Following a nanobody across the face of a bacterial response regulatory domain

The target is a response regulatory domain-containing protein from bacteria, and the sequence here may be one domain of it. Such domains typically act as switches in bacterial signaling. The binder is a nanobody, a single antibody domain that reaches its target mainly through three loops, CDR1, CDR2 and CDR3. It covers a surface built from helices, a strand and the loops beside them, with an oily, partly aromatic center and charged side chains of both signs around it.

Target sequence: MKRIIILNEDLETQMRMYLALSTRYKVEIAEDEAMLMRMIRRKKPRLIFLDGEYSGYAREGKSITKTVRKIKKKYNELHVIAVLNSHANKETNSDHVLYHPVNEKDVRDAVQSLLELSPLTF

Starting design, numbered sequentially along the chain shown: QVQLVESGGGLVQPGGSLRLSCVDSRSISSGYFKNWYRQAPGKERELVAALSWDDLALYADSVKGRFTISRDNAKNTVYLQMRDLKPEDTAVYYCNLFNIGSSGSDPWGQGTQVTVSS

Modelled complex:
């Protein structure tokens, strides 16, 4: 199974995302950025979720945009989905964006669009 | 090593009730949530219910109001109380445990068959 890692600190969001994905993907949750980066190096995931509400982004010089840039520079084939607040105006350079509150269908659809070959519609 | 054992399935008429049990030899602690999934023949496995270590419960829309997830920590057991059962609830039901911050989820158990037949 393809591996997905989720950086997220909110229990309900973690549960919803795990439950949406766990039947098709090997899902893991990173509690902080240091754990996330170790997991990426060691486990070679195909996709990660970065949550814009991650508390580590509140520190000066930190942001989800810088994290995406760092990851894509080193792991350019790794897909990145950013999960942002509904009114966020900041471009993240991620492969896809979801907005809080997440639901199971949108999570599944976003992952499928990036990891699964879909036939062209129309 | 660790084995999740589901039980309590059976044949029941529409409108009936069953209580499924999942026994796990591990102690319940923070950082886990316990789940019930089901798989009908020819269909993908789907979420039914989940319960966190601090009693946050989530349910699939198709079972809200009819199913209740609960636990008994003294018995290392998680339950799925199913009421008002319908033919579309027919499936093999599986429990699973997820550890937040670890590198993996547990393998699936053998499951327990629930058959709702008119």
């Amino acid at each position: 199974m393809k591996r997905i890692i989720i950086l997220n600190e909110d229990l309900e969001t973690q549960m919803r995302m795990y439950l949406a994905l766990s039947t098709r993907y090997k899902v893991e949750i990173a509690e902080d950025e240091a754990m996330l980066m170790r997991m990426i190096r060691r486990k070679k995931p195909r996709l990660i979720f970065l949550d814009g509400e991650y508390s580590g982004y509140a520190r000066e010089g930190k942001s989800i945009t810088k994290t995406v840039r760092k990851i894509k520079k080193k792991y350019n084939e790794l897909h990145v989905i950013a999960v942002l607040n509904s009114h966020a105006n900041k471009e993240t350079n991620s492969d896809h964006v979801l907005y809080h509150p997440v639901n199971e269908k949108d999570v599944r659809d976003a992952v499928q669009s990036l990891l699964e070959l879909s036939p062209l519609t129309f | 090593q660790v084995q999740l054992v589901e039980s309590g399935g059976g044949l029941v008429q529409p409108g009936g009730s069953l209580r499924l049990s999942c026994v796990d030899s591990r102690s319940i602690s923070s950082g886990y949530f316990k789940n019930w999934y089901r798989q009908a023949p020819g269909k993908e496995r789907e979420l039914v219910a989940a319960l966190s270590w601090d009693d946050l419960a989530l349910y699939a829309d198709s079972v809200k109001g009819r199913f209740t997830i609960s636990r008994d920590n003294a018995k290392n057991t998680v339950y799925l109380q199913m009421r008002d059962l319908k033919p579309e609830d027919t499936a093999v039901y599986y429990c699973n445990l997820f550890n937040i911050g670890s590198s993996g989820s547990d393998p699936w158990g053998q499951g327990t068959q629930v058959t709702v037949s008119s």

The oily center consists of the target's Leu11, Met15, Tyr18 and Leu19 on a helix, with Ile29 on the strand and Met35 on another helical stretch. Around it lie the acidic Glu12, Glu28 and Glu31 and the basic Arg16, Arg24, Lys26 and Lys43. In the starting design, the binder's CDR2 residues Leu56 and Leu58 cover the Met15 region, Phe33 of CDR1 sits on Met15 and Tyr18, and CDR3 lies along Ile29. From the framework, binder Glu44 forms a salt bridge with target Arg24. Structures and outcomes alike are computed, not measured: a structural model considers these effects likely, but nobody has verified them.

The first design combines two CDR3 mutations, F98L and G101W. It ranks worse than the starting design, which stays the working design. There, binder Phe98 packs against target Tyr18 and Ile29, while Gly101 pairs backbone to backbone with Ile29. Leu98 keeps only Tyr18, and Trp101 gives up the backbone pairing for a hydrogen bond and packing with Glu31. Leucine is smaller than phenylalanine and lacks its aromatic ring, which may explain part of the loss, but the two mutations cannot be separated.

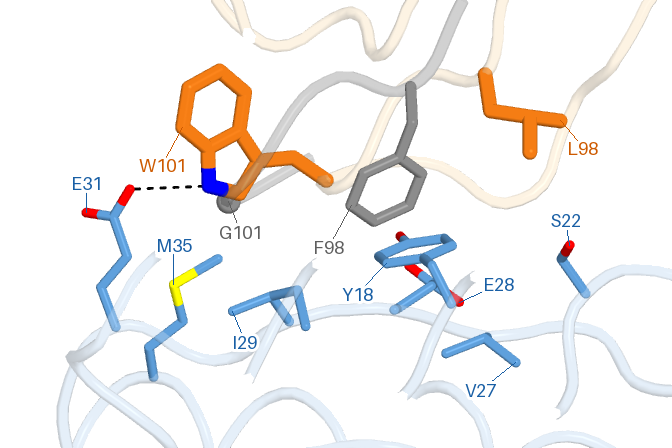
F98L and G101W near target Tyr18, Ile29, Glu31 and Met35, with old side chains in gray, new ones in orange and target residues in blue. These views use one predicted model apiece and draw its polar contacts as dashes; only those that persist from model to model count as bonds in the text.

The next design carries L56N in CDR2 and N96V at the base of CDR3. The calculation strongly disfavors it, placing it far below the working design, which is unchanged. Leu56 lies on target Leu11, Glu12 and Met15, whereas Asn96 only grazes Tyr18. The model settles on no reliable position for either new side chain. Asparagine is polar and probably suits the oily Leu11 and Met15 poorly, though N96V may contribute.

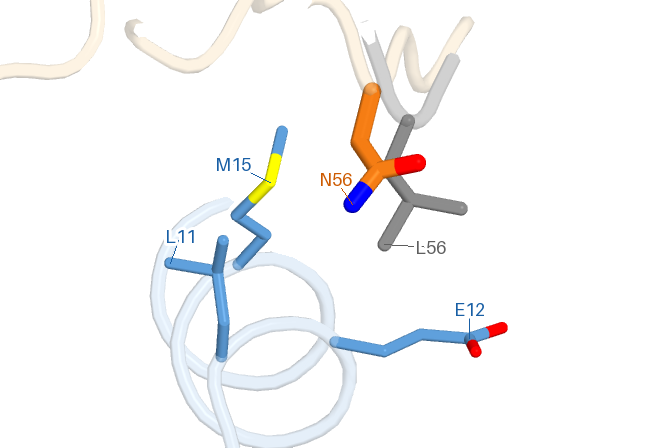
L56N beside target Leu11, Glu12 and Met15.

Position 56 changes again in a design with L56H and, in CDR3, S105I. This pair scores below the working design, so nothing is carried forward. Leu56 again starts on Leu11, Glu12 and Met15, and Ser105 has only slight contact with Tyr18. Neither replacement is placed with confidence. Histidine, like asparagine, is more polar than leucine, a plausible handicap here, but the share owed to S105I is unknown.

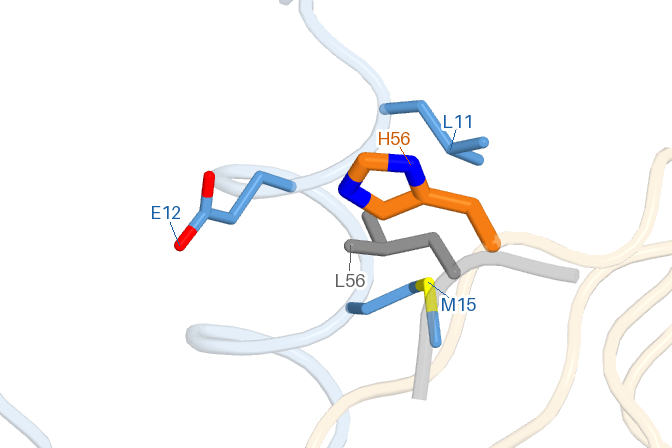
L56H beside target Leu11, Glu12 and Met15.

Two CDR2 mutations come next, L56N and L58T. Together they are predicted to be deleterious, and the working design stands. Leu58 packs on target Met15 and Arg16, next to the patch covered by Leu56. With both leucines replaced by smaller, polar residues, the model no longer gives a dependable arrangement at either position. The likely reason is lost oily surface over Met15, which both leucines touch.

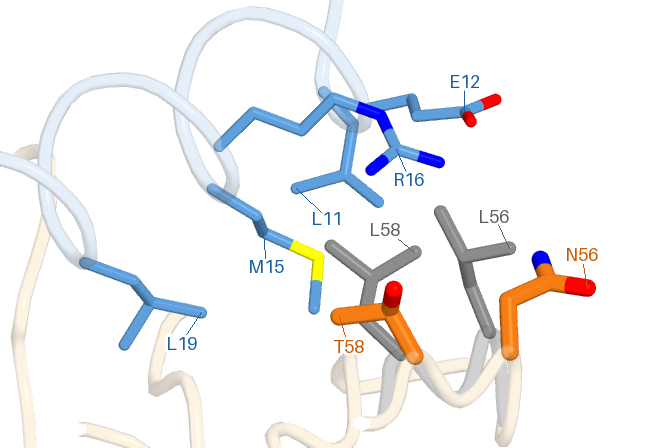
L56N and L58T, laid onto the earlier design's pose, near target Leu11, Glu12, Met15, Arg16 and Leu19.

F98D is then made alone. Its predicted effect is negative, and Phe98 stays. The phenylalanine packs on target Tyr18 and Ile29; the aspartate merely brushes Tyr18 and leaves Ile29. Because this is a single mutation, the drop belongs to it in this background. A small charged side chain probably cannot replace the aromatic ring's packing here.

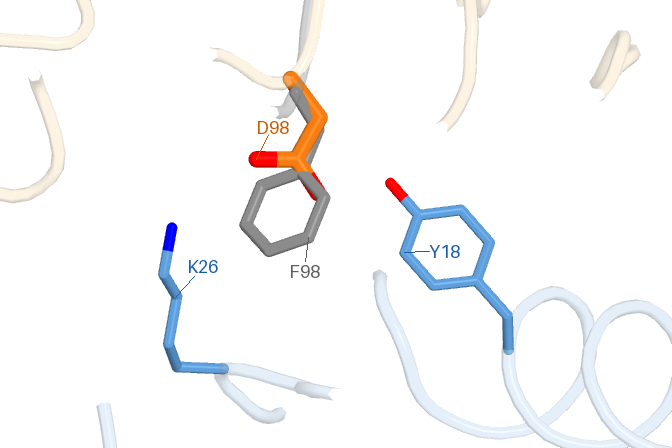
F98D near target Tyr18 and Lys26, with the old binder laid onto the new pose.

The following design places two large aromatic residues in CDR2, A50Y and S52F. It ranks far worse, and the working design is kept. Ala50 is a small residue against target Leu19, and Ser52 is another, against Leu11 and Met15. The model finds no trustworthy placement for Tyr50 or Phe52. Since both original residues already touch the target, the added bulk may simply not fit, though the pair does not show which mutation matters more.

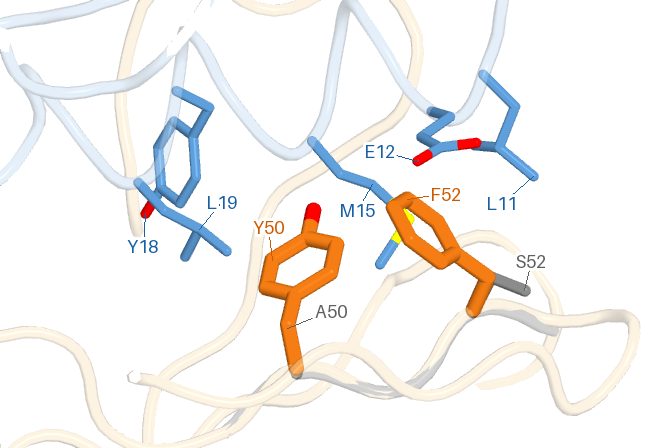
A50Y and S52F, laid onto the earlier design's pose, near target Leu11, Glu12, Met15, Tyr18 and Leu19.

F33Y in CDR1 is now paired with F98L in CDR3. The calculation disfavors the combination, and both phenylalanines remain. Phe33 packs on target Met15 and Tyr18, and Phe98 on Tyr18 and Ile29, so the two share Tyr18. Neither replacement settles into a clear position. Tyrosine adds a polar hydroxyl and leucine removes an aromatic ring; either could weaken this oily region, and the design does not distinguish them.

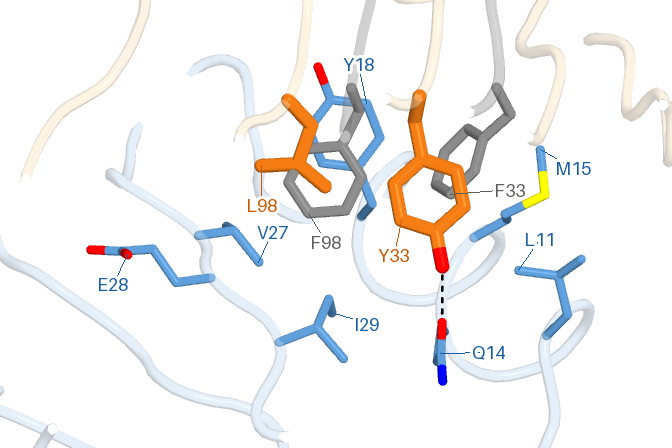
F33Y and F98L near target Leu11, Gln14, Met15, Tyr18 and Ile29.

W53T, in CDR2, is a single mutation. It is predicted to be strongly deleterious, so Trp53 stays. Yet Trp53 has no lasting contact with the target, and Thr53 is not placed reliably either. The contacts therefore do not explain the result. The tryptophan may matter indirectly, within the binder itself, but nothing here shows that.

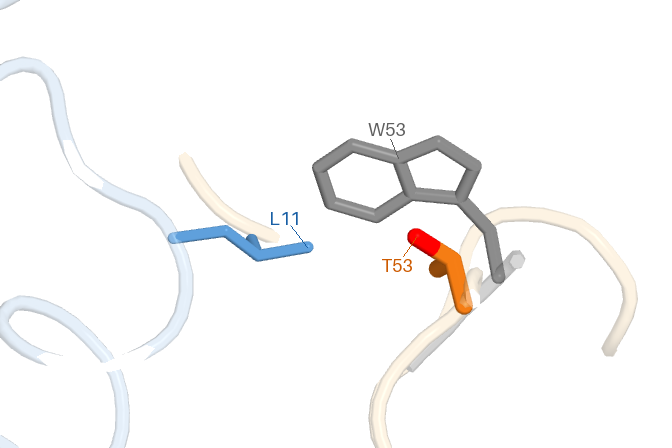
W53T, with target Leu11 the closest residue drawn.

Two charged residues arrive together in A50R, in CDR2, and G101E, in CDR3. This design scores far below the working design, which is retained. Ala50 packs on target Leu19, and Gly101 pairs through its backbone with Ile29. No confident position emerges for Arg50 or Glu101. Placing a long, charged arginine against an oily leucine is unfavorable on general grounds, and Glu101 would sit near the like-charged Glu31; how much each contributes is open.

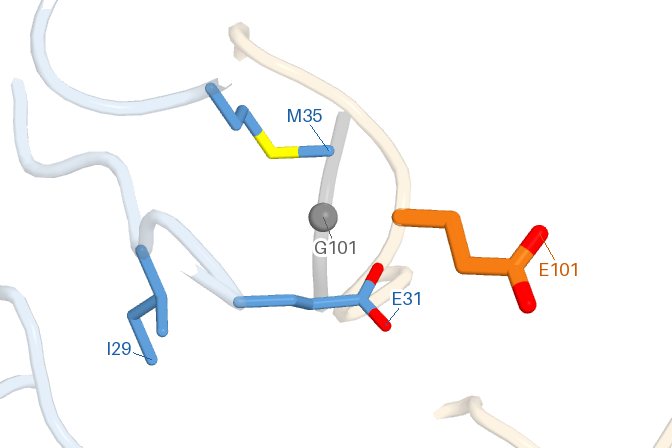
G101E, laid onto the earlier design's pose, near target Ile29, Glu31 and Met35.

The next design makes two conservative changes, L58I in CDR2 and I100V in CDR3. It ranks better and becomes the working design, with both mutations carried forward. Ile58 keeps the packing of Leu58 on target Met15 and Arg16 and adds Leu19. Val100 is smaller than Ile100 and keeps Glu31 but loses Gln14 and Ile29. Meanwhile, binder Tyr32 gains packing on Leu11 and a hydrogen bond to Gln14, and Phe33 reaches Ile29. The wider oily contact of Ile58 is a reasonable explanation, but the credit belongs to the pair.

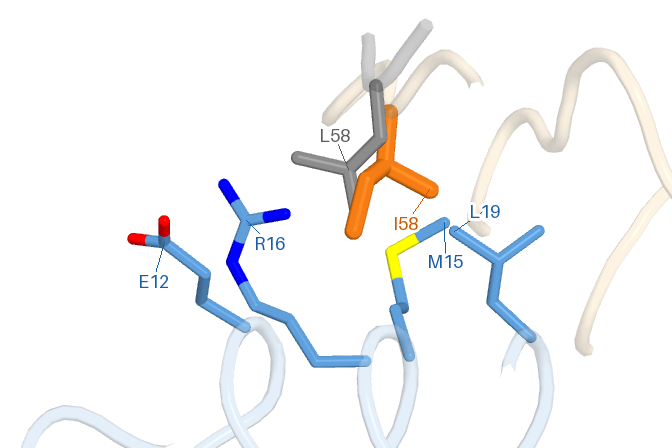
L58I near target Glu12, Met15, Arg16 and Leu19.

On this new background, G101T is made alone. It ranks worse, so Gly101 is kept. The glycine now has only light contact with target Ile29, Met35 and Lys43, and Thr101 has only light contact with Met35. Val100 gains packing on Ile29, but Tyr32 loses both Leu11 and Gln14, and Phe33 loses Ile29. Those losses in CDR1 probably outweigh the gain.

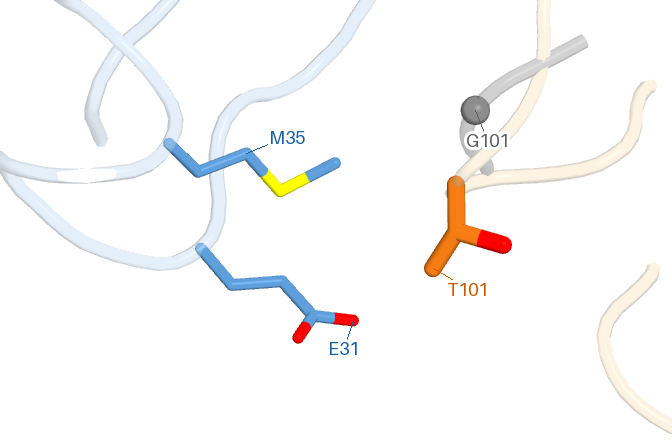
G101T near target Glu31 and Met35.

F98D returns, again alone but now in the updated working design. Its predicted effect is strongly negative, and Phe98 remains. As before, the phenylalanine packs on target Tyr18 and Ile29. This time the model gives no reliable position for the aspartate at all. The likely cause is the same as before: an aromatic surface is exchanged for a small charge with no settled partner.

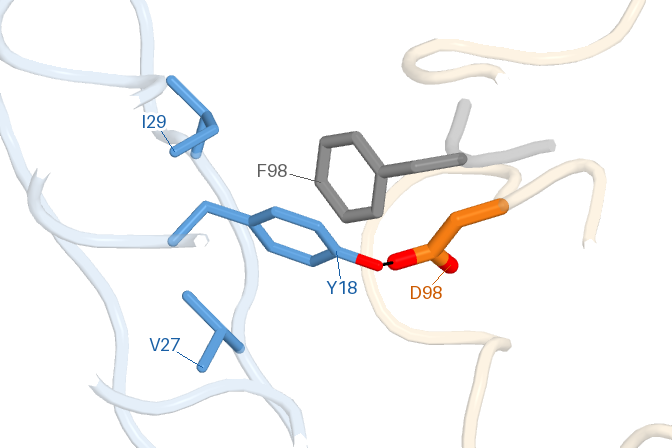
F98D near target Tyr18, Val27 and Ile29.

A design with F33L in CDR1 and S103L in CDR3 follows. It ranks far worse, and neither mutation is kept. Phe33 packs on target Gln14, Met15, Tyr18 and Ile29, while the backbone of Ser103 makes a hydrogen bond to Lys26. Neither leucine is placed with confidence. Losing the aromatic ring at position 33 may well hurt, but S103L could also be responsible.

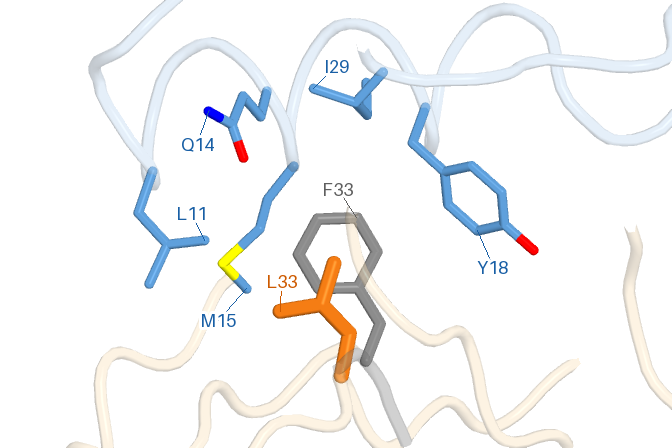
F33L near target Leu11, Gln14, Met15, Tyr18 and Ile29.

CDR2 changes next, through L51R and L56V. The calculation strongly disfavors this design, leaving the working design as it is. Arg51, like Leu51, has only marginal contact with target Met15, and Val56 still packs on Leu11, Glu12 and Met15. Elsewhere, Val100 gains Ile29, while Tyr32 loses its packing on Leu11 and its hydrogen bond to Gln14. These modest changes do not fully account for so large a drop.

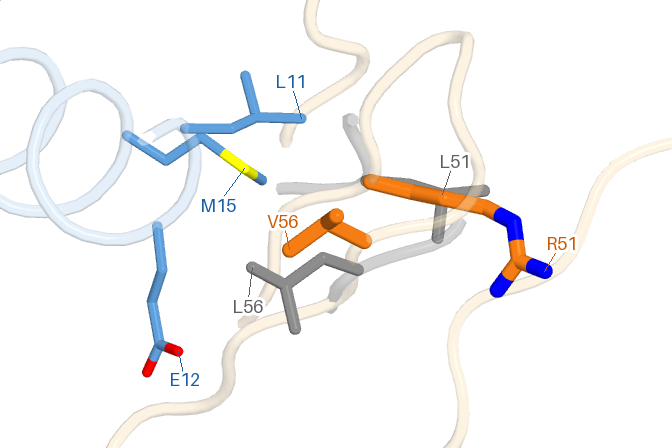
L51R and L56V near target Leu11, Glu12 and Met15.

F98D and G101T now appear in the same design. Together they rank better, and both enter the working design. Asp98 packs on target Tyr18, makes a hydrogen bond to it and forms a salt bridge with Lys26. Thr101 packs on Met35, and Val100 pairs backbone to backbone with Ile29 while also packing on Tyr18. There are costs: Phe33 leaves Gln14, Tyr37 leaves Thr23, Val100 leaves Glu31, and binder Asp61 lies near the like-charged target Glu104. On this same background each mutation ranked worse alone, so the gain belongs to the combination. The attraction between Asp98 and Lys26 probably helps, once the loop allows it.

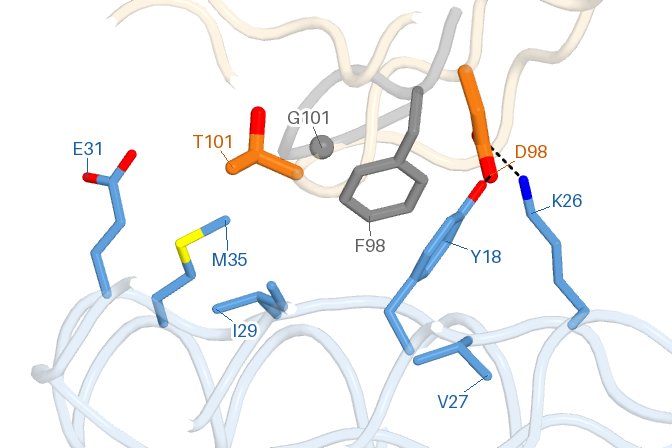
F98D and G101T near target Tyr18, Lys26, Ile29 and Met35.

N35M in CDR1 is combined with S102D in CDR3. The pair scores far below the working design, and neither is kept. Asn35 packs on target Tyr18 and makes a hydrogen bond to it; Ser102 only skims Lys26, Glu28 and Lys43. Neither new side chain has a dependable position. Methionine's side chain cannot readily replace asparagine's hydrogen bond, a likely part of the loss, though S102D may add to it.

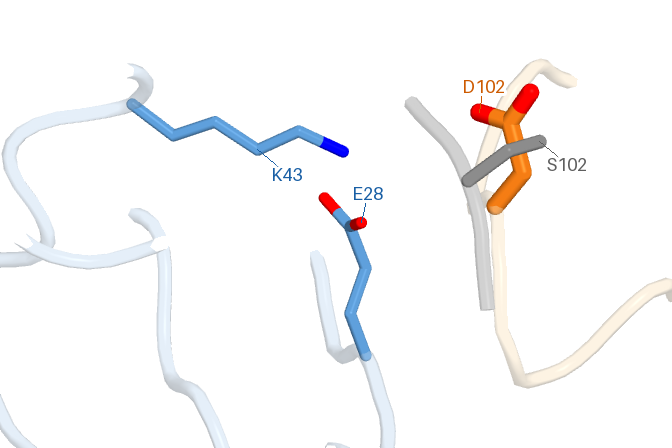
S102D near target Glu28 and Lys43.

G31F, in CDR1, is a single mutation. It ranks better and joins the working design. Neither Gly31 nor Phe31 makes steady contact with the target, so any benefit must be indirect. Nearby, Tyr32 gains packing on Gln14, and the backbone of Thr101 gains a hydrogen bond to Lys43. In exchange, Tyr37 loses its hydrogen bond to Ser22, and Val100 loses its packing on Tyr18. With gains and losses so mixed, the contacts do not settle the reason.

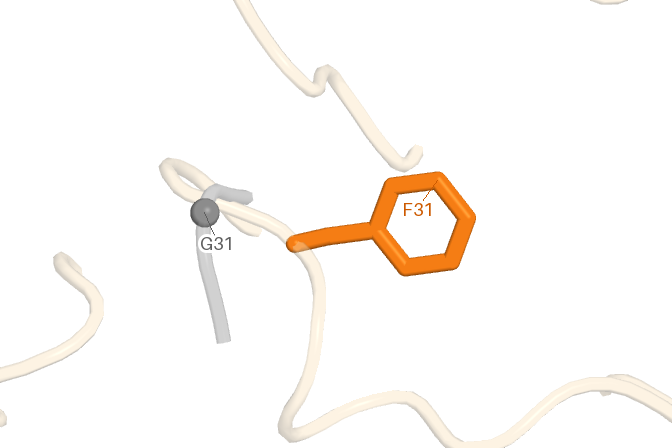
G31F in CDR1, with no target residue close enough to be drawn.

This last working design is the best overall, and it ranks far better than the starting design. It carries G31F, L58I, F98D, I100V and G101T.

Final design: QVQLVESGGGLVQPGGSLRLSCVDSRSISSFYFKNWYRQAPGKERELVAALSWDDLAIYADSVKGRFTISRDNAKNTVYLQMRDLKPEDTAVYYCNLDNVTSSGSDPWGQGTQVTVSS

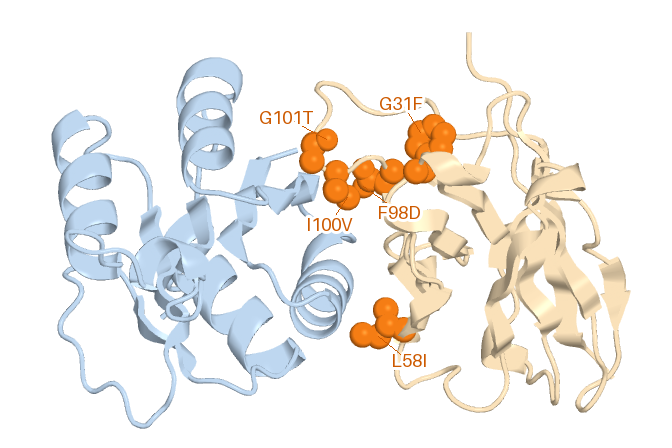
The whole final complex, with the target in pale blue, the binder in pale orange and the side chains that differ from the start as orange spheres.

What does this target want from a binder? The predictions favor an oily cover over target Leu11, Met15 and Leu19, with well-matched polar and charged partners around it. At binder position 56, leucine is the best choice seen. Asparagine and histidine did worse, and so did valine, though always alongside another mutation. At 58, isoleucine is favored, on the evidence of a pair. Position 33 appears to want phenylalanine, since tyrosine and leucine both appeared in losing pairs. Positions 50 and 52 are best left small, as the bulky or charged replacements fared badly in combination.

Around Tyr18, the predictions favor keeping Asn35 for its hydrogen bond. Aspartate at 98 can serve both Tyr18 and Lys26, but is favored only together with threonine at 101; without that partner, phenylalanine is the better choice. Valine at 100 fits the final arrangement, where its backbone pairs with Ile29. In the framework, Glu44 offers a negative charge to Arg24, and Leu47 packs on Tyr18 and Leu19; neither was varied.

Two positions act without steady contact: Trp53 is worth keeping, and phenylalanine at 31 is favored, both for reasons still unclear. The things to avoid are polar residues over the Leu11 and Met15 patch, bulk or charge against Leu19, and judging CDR3 mutations only one at a time, because positions 98 and 101 depend on each other.